The starting design was an antibody Fv, a heavy and a light variable domain, set against a DUF4258 domain-containing protein from a Bacteroidota bacterium.

Target sequence: MDFVYSKHALIQIELRNLPVSAVEDVLRNPDRIINDVADVLVYQKVVIEAGKSYLYRVFVNASKTPGMVITAYRTSKTDKYENKI

Starting design: VH: DVQLQESGPSLVKPSQTLSLTCSVTGDSISNNKWSWIRKFPGNRLEYMGFVGDSSRKYYNPSLKSRISITRDTSKNQYYLDLNSVTTEDTATYYCANVNLDYWGQGTLVTVSA VL: DIVLTQSPATLSVTPGNSVSLSCRASQSVSDLLHWYQQKSHESPRLLIKYADELESGIPSRFSGSGSGTDFTLSINSVETEDFGMYFCQQDYGELFTFGGGTKLEIK

The two are predicted to dock like this:
Amino acid sequence: MDFVYSKHALIQIELRNLPVSAVEDVLRNPDRIINDVADVLVYQKVVIEAGKSYLYRVFVNASKTPGMVITAYRTSKTDKYENKI
Amino acid sequence: DVQLQESGPSLVKPSQTLSLTCSVTGDSISNNKWSWIRKFPGNRLEYMGFVGDSSRKYYNPSLKSRISITRDTSKNQYYLDLNSVTTEDTATYYCANVNLDYWGQGTLVTVSA
Amino acid sequence: DIVLTQSPATLSVTPGNSVSLSCRASQSVSDLLHWYQQKSHESPRLLIKYADELESGIPSRFSGSGSGTDFTLSINSVETEDFGMYFCQQDYGELFTFGGGTKLEIK
Repeated sequence: MDFVYSKHALIQIELRNLPVSAVEDVLRNPDRIINDVADVLVYQKVVIEAGKSYLYRVFVNASKTPGMVITAYRTSKTDKYENKI
Repeated sequence: DVQLQESGPSLVKPSQTLSLTCSVTGDSISNNKWSWIRKFPGNRLEYMGFVGDSSRKYYNPSLKSRISITRDTSKNQYYLDLNSVTTEDTATYYCANVNLDYWGQGTLVTVSA
Repeated sequence: DIVLTQSPATLSVTPGNSVSLSCRASQSVSDLLHWYQQKSHESPRLLIKYADELESGIPSRFSGSGSGTDFTLSINSVETEDFGMYFCQQDYGELFTFGGGTKLEIK
């Protein structure tokens, strides 16, 4: 599935120092996809970076075709969202 | 430890340019992105913008025509220039990293005739 | 812009009692909501990031909860050093925005 990035998503990815290649890997090979609100899906994957685990969360507006990345972040709290539906 | 310190005039006349400096110690400014935030009388906080490397900047749209944020890596400093100030620009100005977890102490700038 | 509305504007409390401070977003910010404390004559200090992740060095009497549009900062057994202003801040949208603040004061 192809994705597009809003200009704002690219700014936020830069601000948070997220490698674009890692964000793209999460979109192509997610561990989980969770509904957030409305048509927003959260693509999640645990990524190992320099020996440390991070949970990437990539937010996609799925009402768009192709889906539009609206923001992304990572957290060291890799288990925080395991109980979300 | 990273520390940030604002410096510049405490009084600026209307229509002039407000110019502030943030001096960073404990890290190179090239390793991060750096913000300006201001706090108005009445405790309202406003994010003003950030600067990263020379091509990476973002400005609050309400300020975009008047604001410039620049940096000088050789001095380990970054700067705020706000043009055409009015009394409504009176505020305490803070420098901070882009994640907003390191803040300077703040400097009060009064815009008055 | 995403508007953050904090309530109450002022909260009076006797030390030792517990309090909760509210922040509401005009649209979902998911978990990208952060809490700051600002005491008189000090700069803001980060307390909670991503709704409920306690920042290193912050006392465990502080906790956060919520997601989407409704968020709460809780202080269990308020101490005299906790009085001051509390702000929520979001970085989900293009422009980082802050709430109007809650003043926590001694009763």

Binder residues carry the prefix H: or L: for their chain, and unprefixed residues belong to the target, so H8 is a target histidine. Numbering runs sequentially along each chain, without an antibody scheme. Every structure and binding effect here, however plausible, was computed and never measured.

The heavy chain lay along a target helix, with H:F50 against I11 and L15, and H:K33 and H:R56 forming salt bridges with E14. The light chain's CDR-L3 met the same helix at H8, Q12 and R16, while CDR-L1 and CDR-L2 covered the strand residues F59 and Y73 and reached K77, K80 and Y81. This was the first working design, the best so far, on which changes were made and judged.

The first design changed Y to F at position H:58 and E to L at position L:53, which seemed to leave predicted affinity lower. The phenylalanine, in CDR-H2, lost the tyrosine's contact with I11. In CDR-L2, leucine lay against K77 and K80 but could not reproduce the glutamate's hydrogen bond to T75 or salt bridge with K80. Either loss could have mattered.

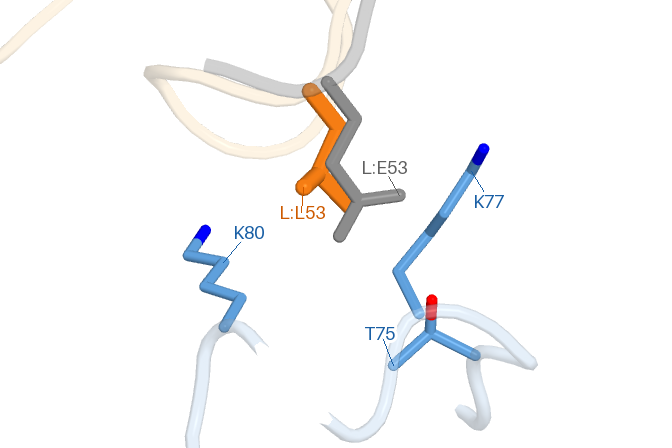
E to L at position L:53 near T75, K77 and K80, with the old side chain gray, the new one orange and the target blue. Each close-up shows one of several predicted models, with close polar atoms joined by dashes; the discussion ignores those that don't recur across predictions.

According to the prediction, changing S to L at position L:30 and L to F at position L:32, both in CDR-L1, made the binder no better or worse at holding the target. L:L30 touched F59 as the serine had. L:F32 kept F59 and Y73 and added R16, T71 and A72, but hydrogen bonds to N17, K80 and Y81 disappeared elsewhere, perhaps offsetting the wider packing.

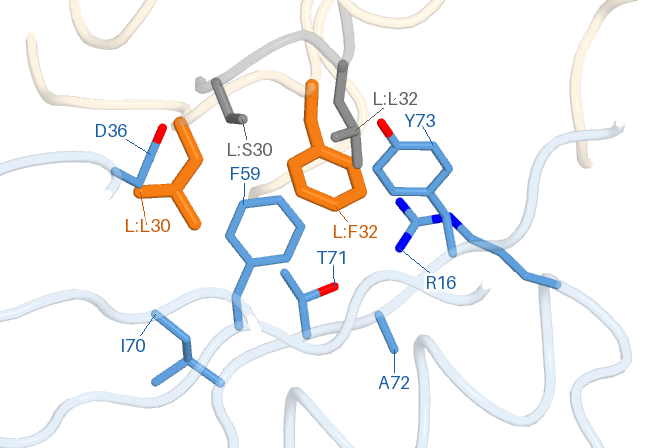
S to L at position L:30 and L to F at position L:32, with R16, F59, T71 and Y73.

With L to M at position L:32 and D to E at position L:52, modelled binding was weaker than in the working design. Methionine added T71 to the leucine's contacts, while the longer acid in CDR-L2 touched K80 without keeping the salt bridge. CDR-L3 also lost hydrogen bonds to Q12, so the cause was not isolated.

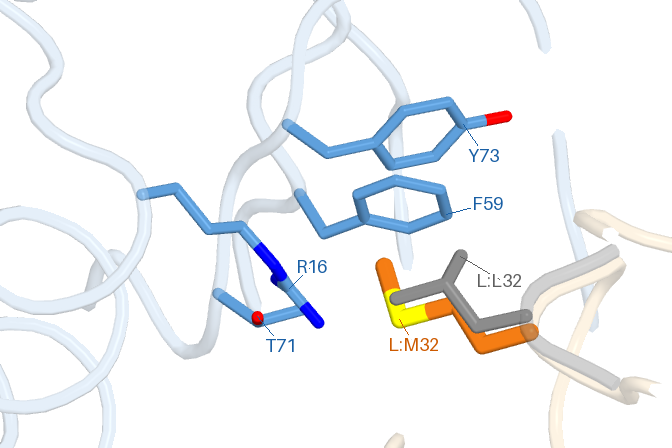
L to M at position L:32, with R16, F59, T71 and Y73.

Changing L to K at position L:32 appeared to leave predicted affinity far lower. The leucine had rested on F59 and Y73, and with lysine no reliable pose emerged. A positive charge was probably unwelcome against these aromatic rings and close to R16.

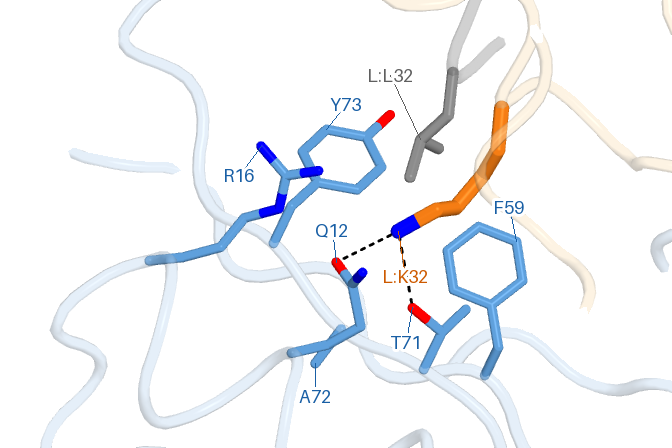
L to K at position L:32, with Q12, R16, F59 and Y73.

The prediction for N to Y at position H:99 with D to L at position L:31 was a poorer hold on the target. In CDR-H3, the asparagine had only grazed L15, whereas tyrosine hydrogen-bonded to N17 and the R16 backbone. L:L31 stayed against Y81 but gave up the aspartate's hydrogen bond to it. New contacts in one loop did not guarantee a better interface overall.

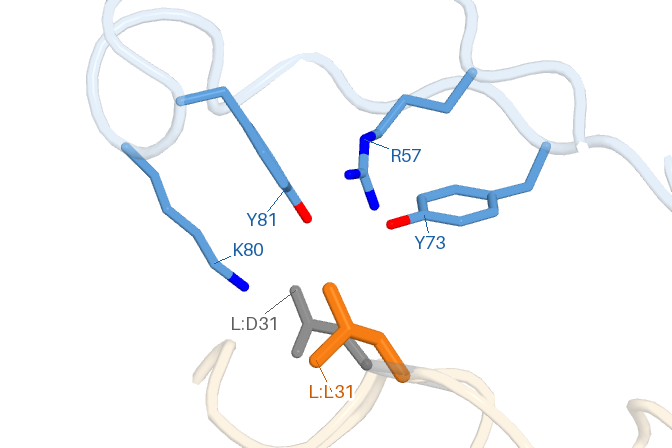
D to L at position L:31, with R57, Y73, K80 and Y81.

In the design with S to Y at position L:30, computed binding was weaker than in the working design. Tyrosine kept the serine's contact with F59 and reached V37 and V40 as well. The contacts did not explain the decline.

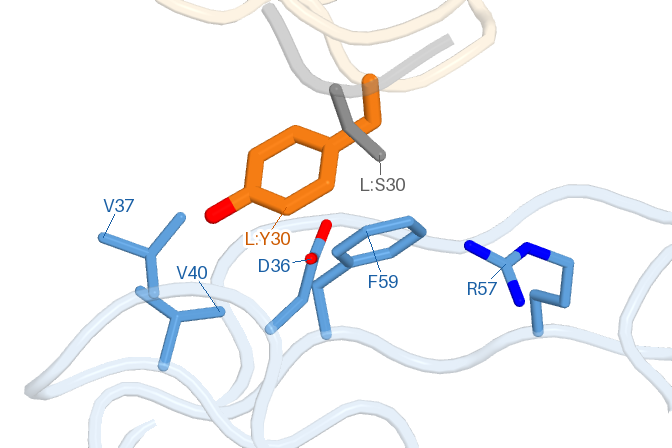
S to Y at position L:30, with V37, V40 and F59.

It seemed that Y to N at position H:58, together with L to F at position L:32, left predicted affinity higher. The asparagine still met I11, and the phenylalanine extended the leucine's reach from F59 and Y73 to R16 and T71. H:S54 also gained a hydrogen bond to E14. A broad ring plausibly suited the strand surface, though the pairing prevented crediting either change alone. Both entered the working design.

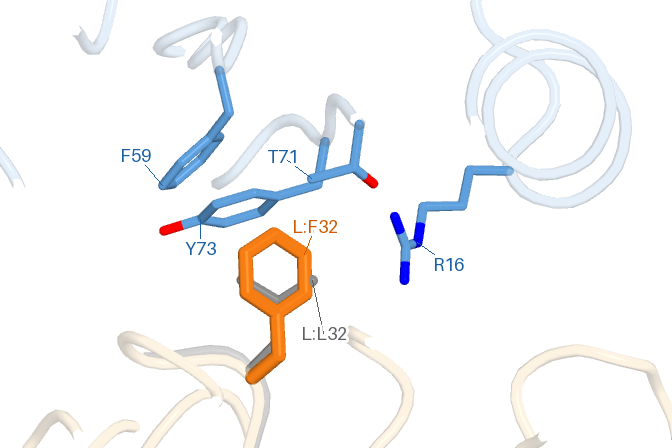
L to F at position L:32, with R16, F59, T71 and Y73.

By the prediction, D to N at position L:31 and D to F at position L:52 made the binder better at holding the target. L:D31, which by now paired with R57 and hydrogen-bonded to Y81, gave way to an amide bonded to Y73. L:F52 traded the salt bridge with K80 for packing against K80 and Y81, and neighbouring L:E53 exchanged K80 for Y81. Exposed salt bridges are often worth little in water, so a ring against a lysine's carbon chain and a tyrosine may have been a good trade. Both changes were kept.

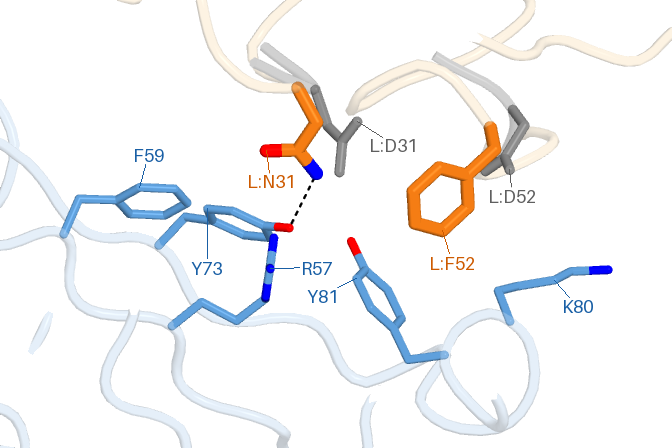
D to N at position L:31 and D to F at position L:52, with R57, Y73, K80 and Y81.

With V to A at position H:98, modelled binding was stronger than in the working design. Both side chains touched L15 from CDR-H3. With alanine, L:F96 gained contact with Q12, although L:D91 lost a backbone hydrogen bond to it. The smaller residue may have let the helix settle more comfortably, and it was carried forward.

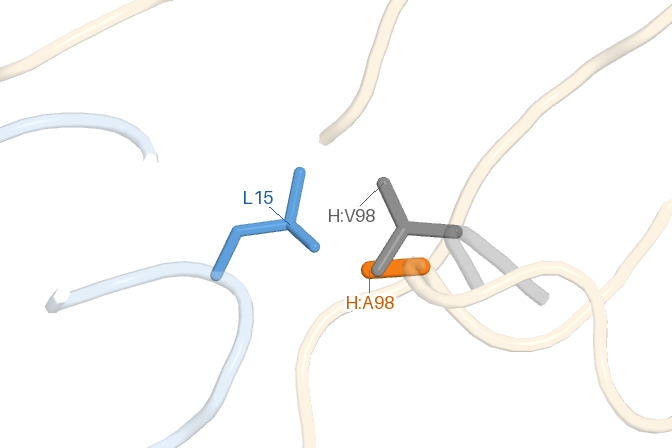
V to A at position H:98, beside L15.

Changing Y to Q at position L:50 appeared to leave predicted affinity where it was. Glutamine lay against Y73 as the tyrosine had, suggesting that this CDR-L2 contact did not require a ring. The tyrosine stayed.

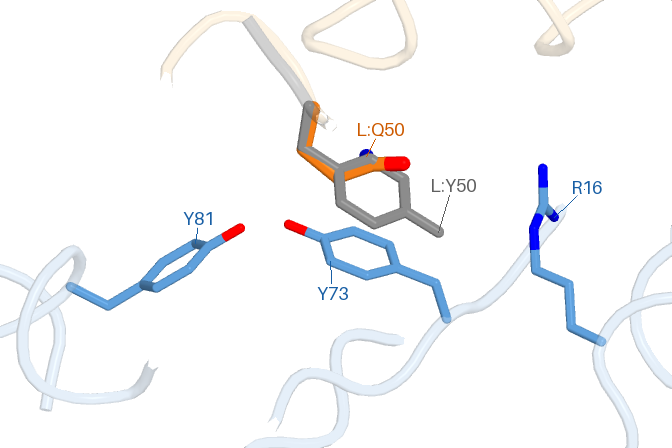
Y to Q at position L:50, with R16, Y73 and Y81.

According to the prediction, R to K at position H:56 neither improved nor harmed the hold on the target. The arginine had packed against L10 and I11 and formed a salt bridge with E14, while lysine merely touched E14. That bridge was apparently dispensable, though the working design retained it.

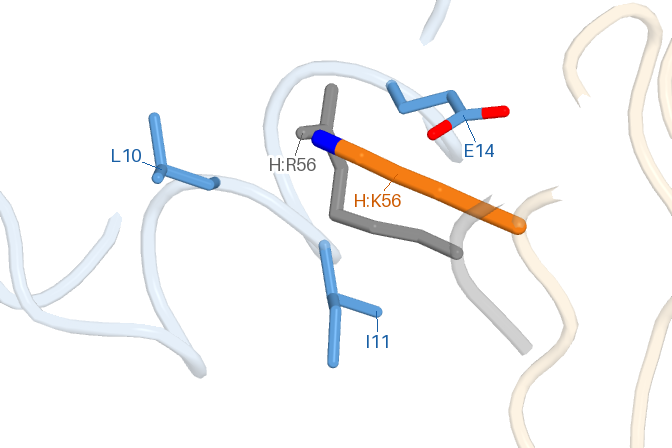
R to K at position H:56, with L10, I11 and E14.

In the design with D to L at position H:53 and E to Y at position L:53, computed binding was far weaker than in the working design. H:D53 had sat near the like charge of E14, and its replacement made no lasting contact. L:E53 had hydrogen-bonded to T75 and Y81, but the binder now adopted a different pose, with L:Y53 at Y5, S6 and K7. Losing the glutamate's polar contacts may have unseated it, although the heavy-chain change could also have contributed.

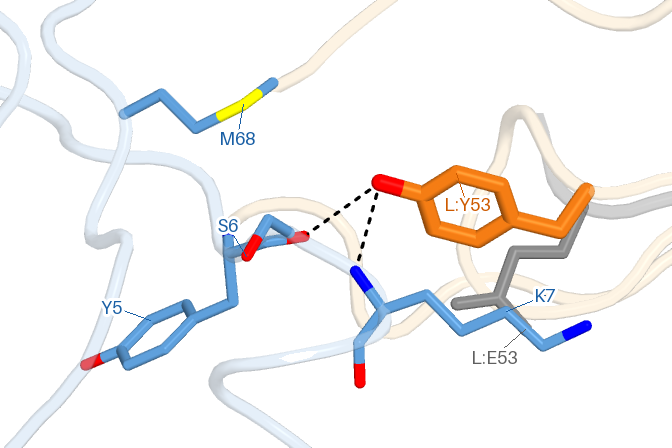
E to Y at position L:53 near Y5, S6 and K7, with the old binder laid onto the new pose.

It seemed that A to F at position H:98 left predicted affinity far lower. Phenylalanine still touched L15, and H:S54 lost its hydrogen bond to E14. With alanine ahead of valine and well ahead of phenylalanine, the likeliest reading was a shortage of room.

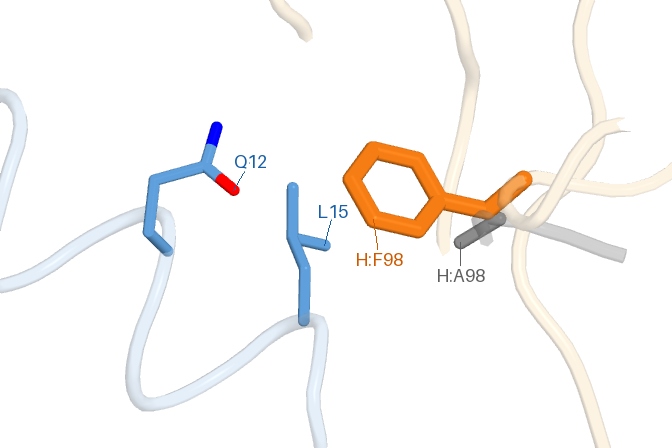
A to F at position H:98, with Q12 and L15.

The prediction for S to G at position H:54 with G to D at position L:93 was a poorer hold on the target. Removing the serine hydroxyl removed its hydrogen bond to E14. In CDR-L3, the glycine backbone had hydrogen-bonded to H8, which the aspartate hardly reached. Glycine permits backbone shapes that other residues resist, which may have mattered here.

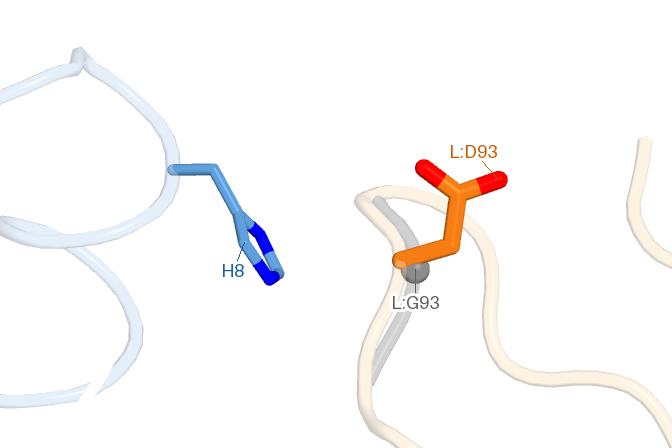
G to D at position L:93, beside H8.

With F to V at position L:32, modelled binding was weaker than in the working design. Valine retained F59 and Y73 but fell short of R16 and T71. Made alone, this change supported the idea that the ring's wider coverage was useful.

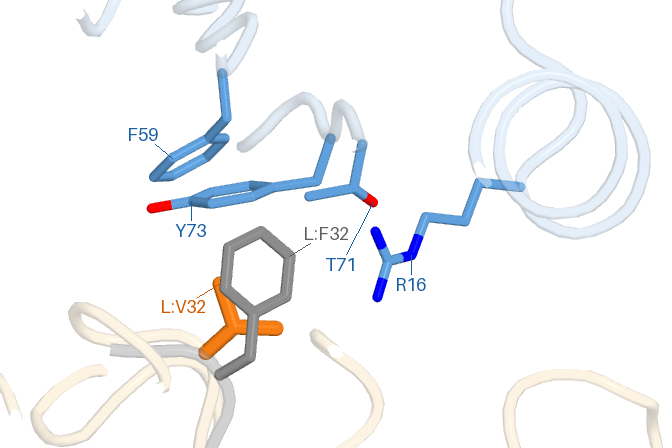
F to V at position L:32, with R16, F59, T71 and Y73.

Changing S to N at position H:54 and R to L at position H:56 appeared to leave predicted affinity where it was. The hydrogen bond and salt bridge to E14 both went, with leucine only packing against it. H:K33 formed a salt bridge with E14 instead, and L:Y50 hydrogen-bonded to R16, possibly compensating. Neither change was kept.

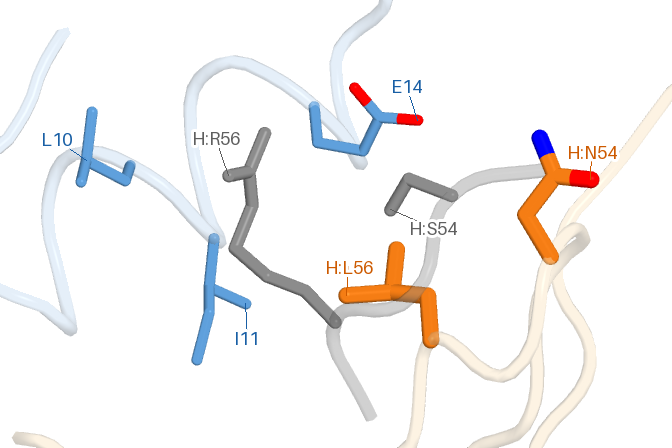
S to N at position H:54 and R to L at position H:56, with L10, I11 and E14.

The best design overall carried H:N58, H:A98, L:N31, L:F32 and L:F52. It was predicted to bind far better than the start, with a confidently modelled interface.

Final design: VH: DVQLQESGPSLVKPSQTLSLTCSVTGDSISNNKWSWIRKFPGNRLEYMGFVGDSSRKNYNPSLKSRISITRDTSKNQYYLDLNSVTTEDTATYYCANANLDYWGQGTLVTVSA VL: DIVLTQSPATLSVTPGNSVSLSCRASQSVSNFLHWYQQKSHESPRLLIKYAFELESGIPSRFSGSGSGTDFTLSINSVETEDFGMYFCQQDYGELFTFGGGTKLEIK

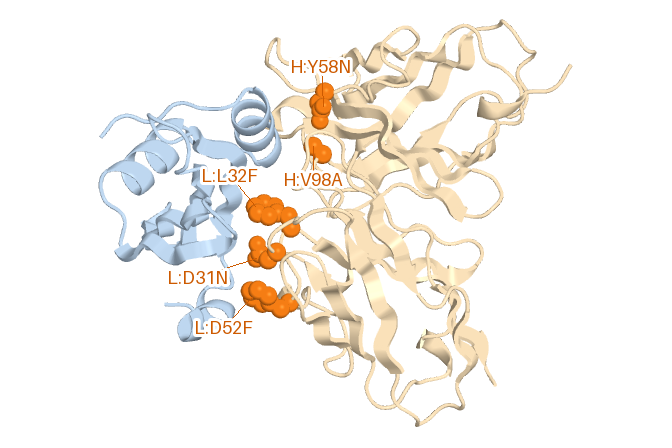
The final complex, with the target pale blue, the binder pale orange and the changed side chains as orange spheres.

The predictions favored a binder that gripped the helix and covered the neighbouring strands. On the strands, they favored an aromatic ring at L:32 spanning F59, T71, Y73 and R16, over valine and especially lysine. Against L15 they favored a small residue at H:98, where bulk was costly. The amides at H:58 and L:31, and the ring at L:52 against K80 and Y81, were favored only as members of pairs.

H:F50 against I11 and L15, and L:D91 paired with R16, persisted but were never varied. The predictions also supported keeping glutamate at L:53 for T75 and Y81, and glycine at L:93 beside H8, though both were replaced only alongside other changes. L:50 and H:56 tolerated the substitutions tried. Besides charge at L:32 and bulk at H:98, tyrosine at L:30 was one to avoid, despite its extra contacts.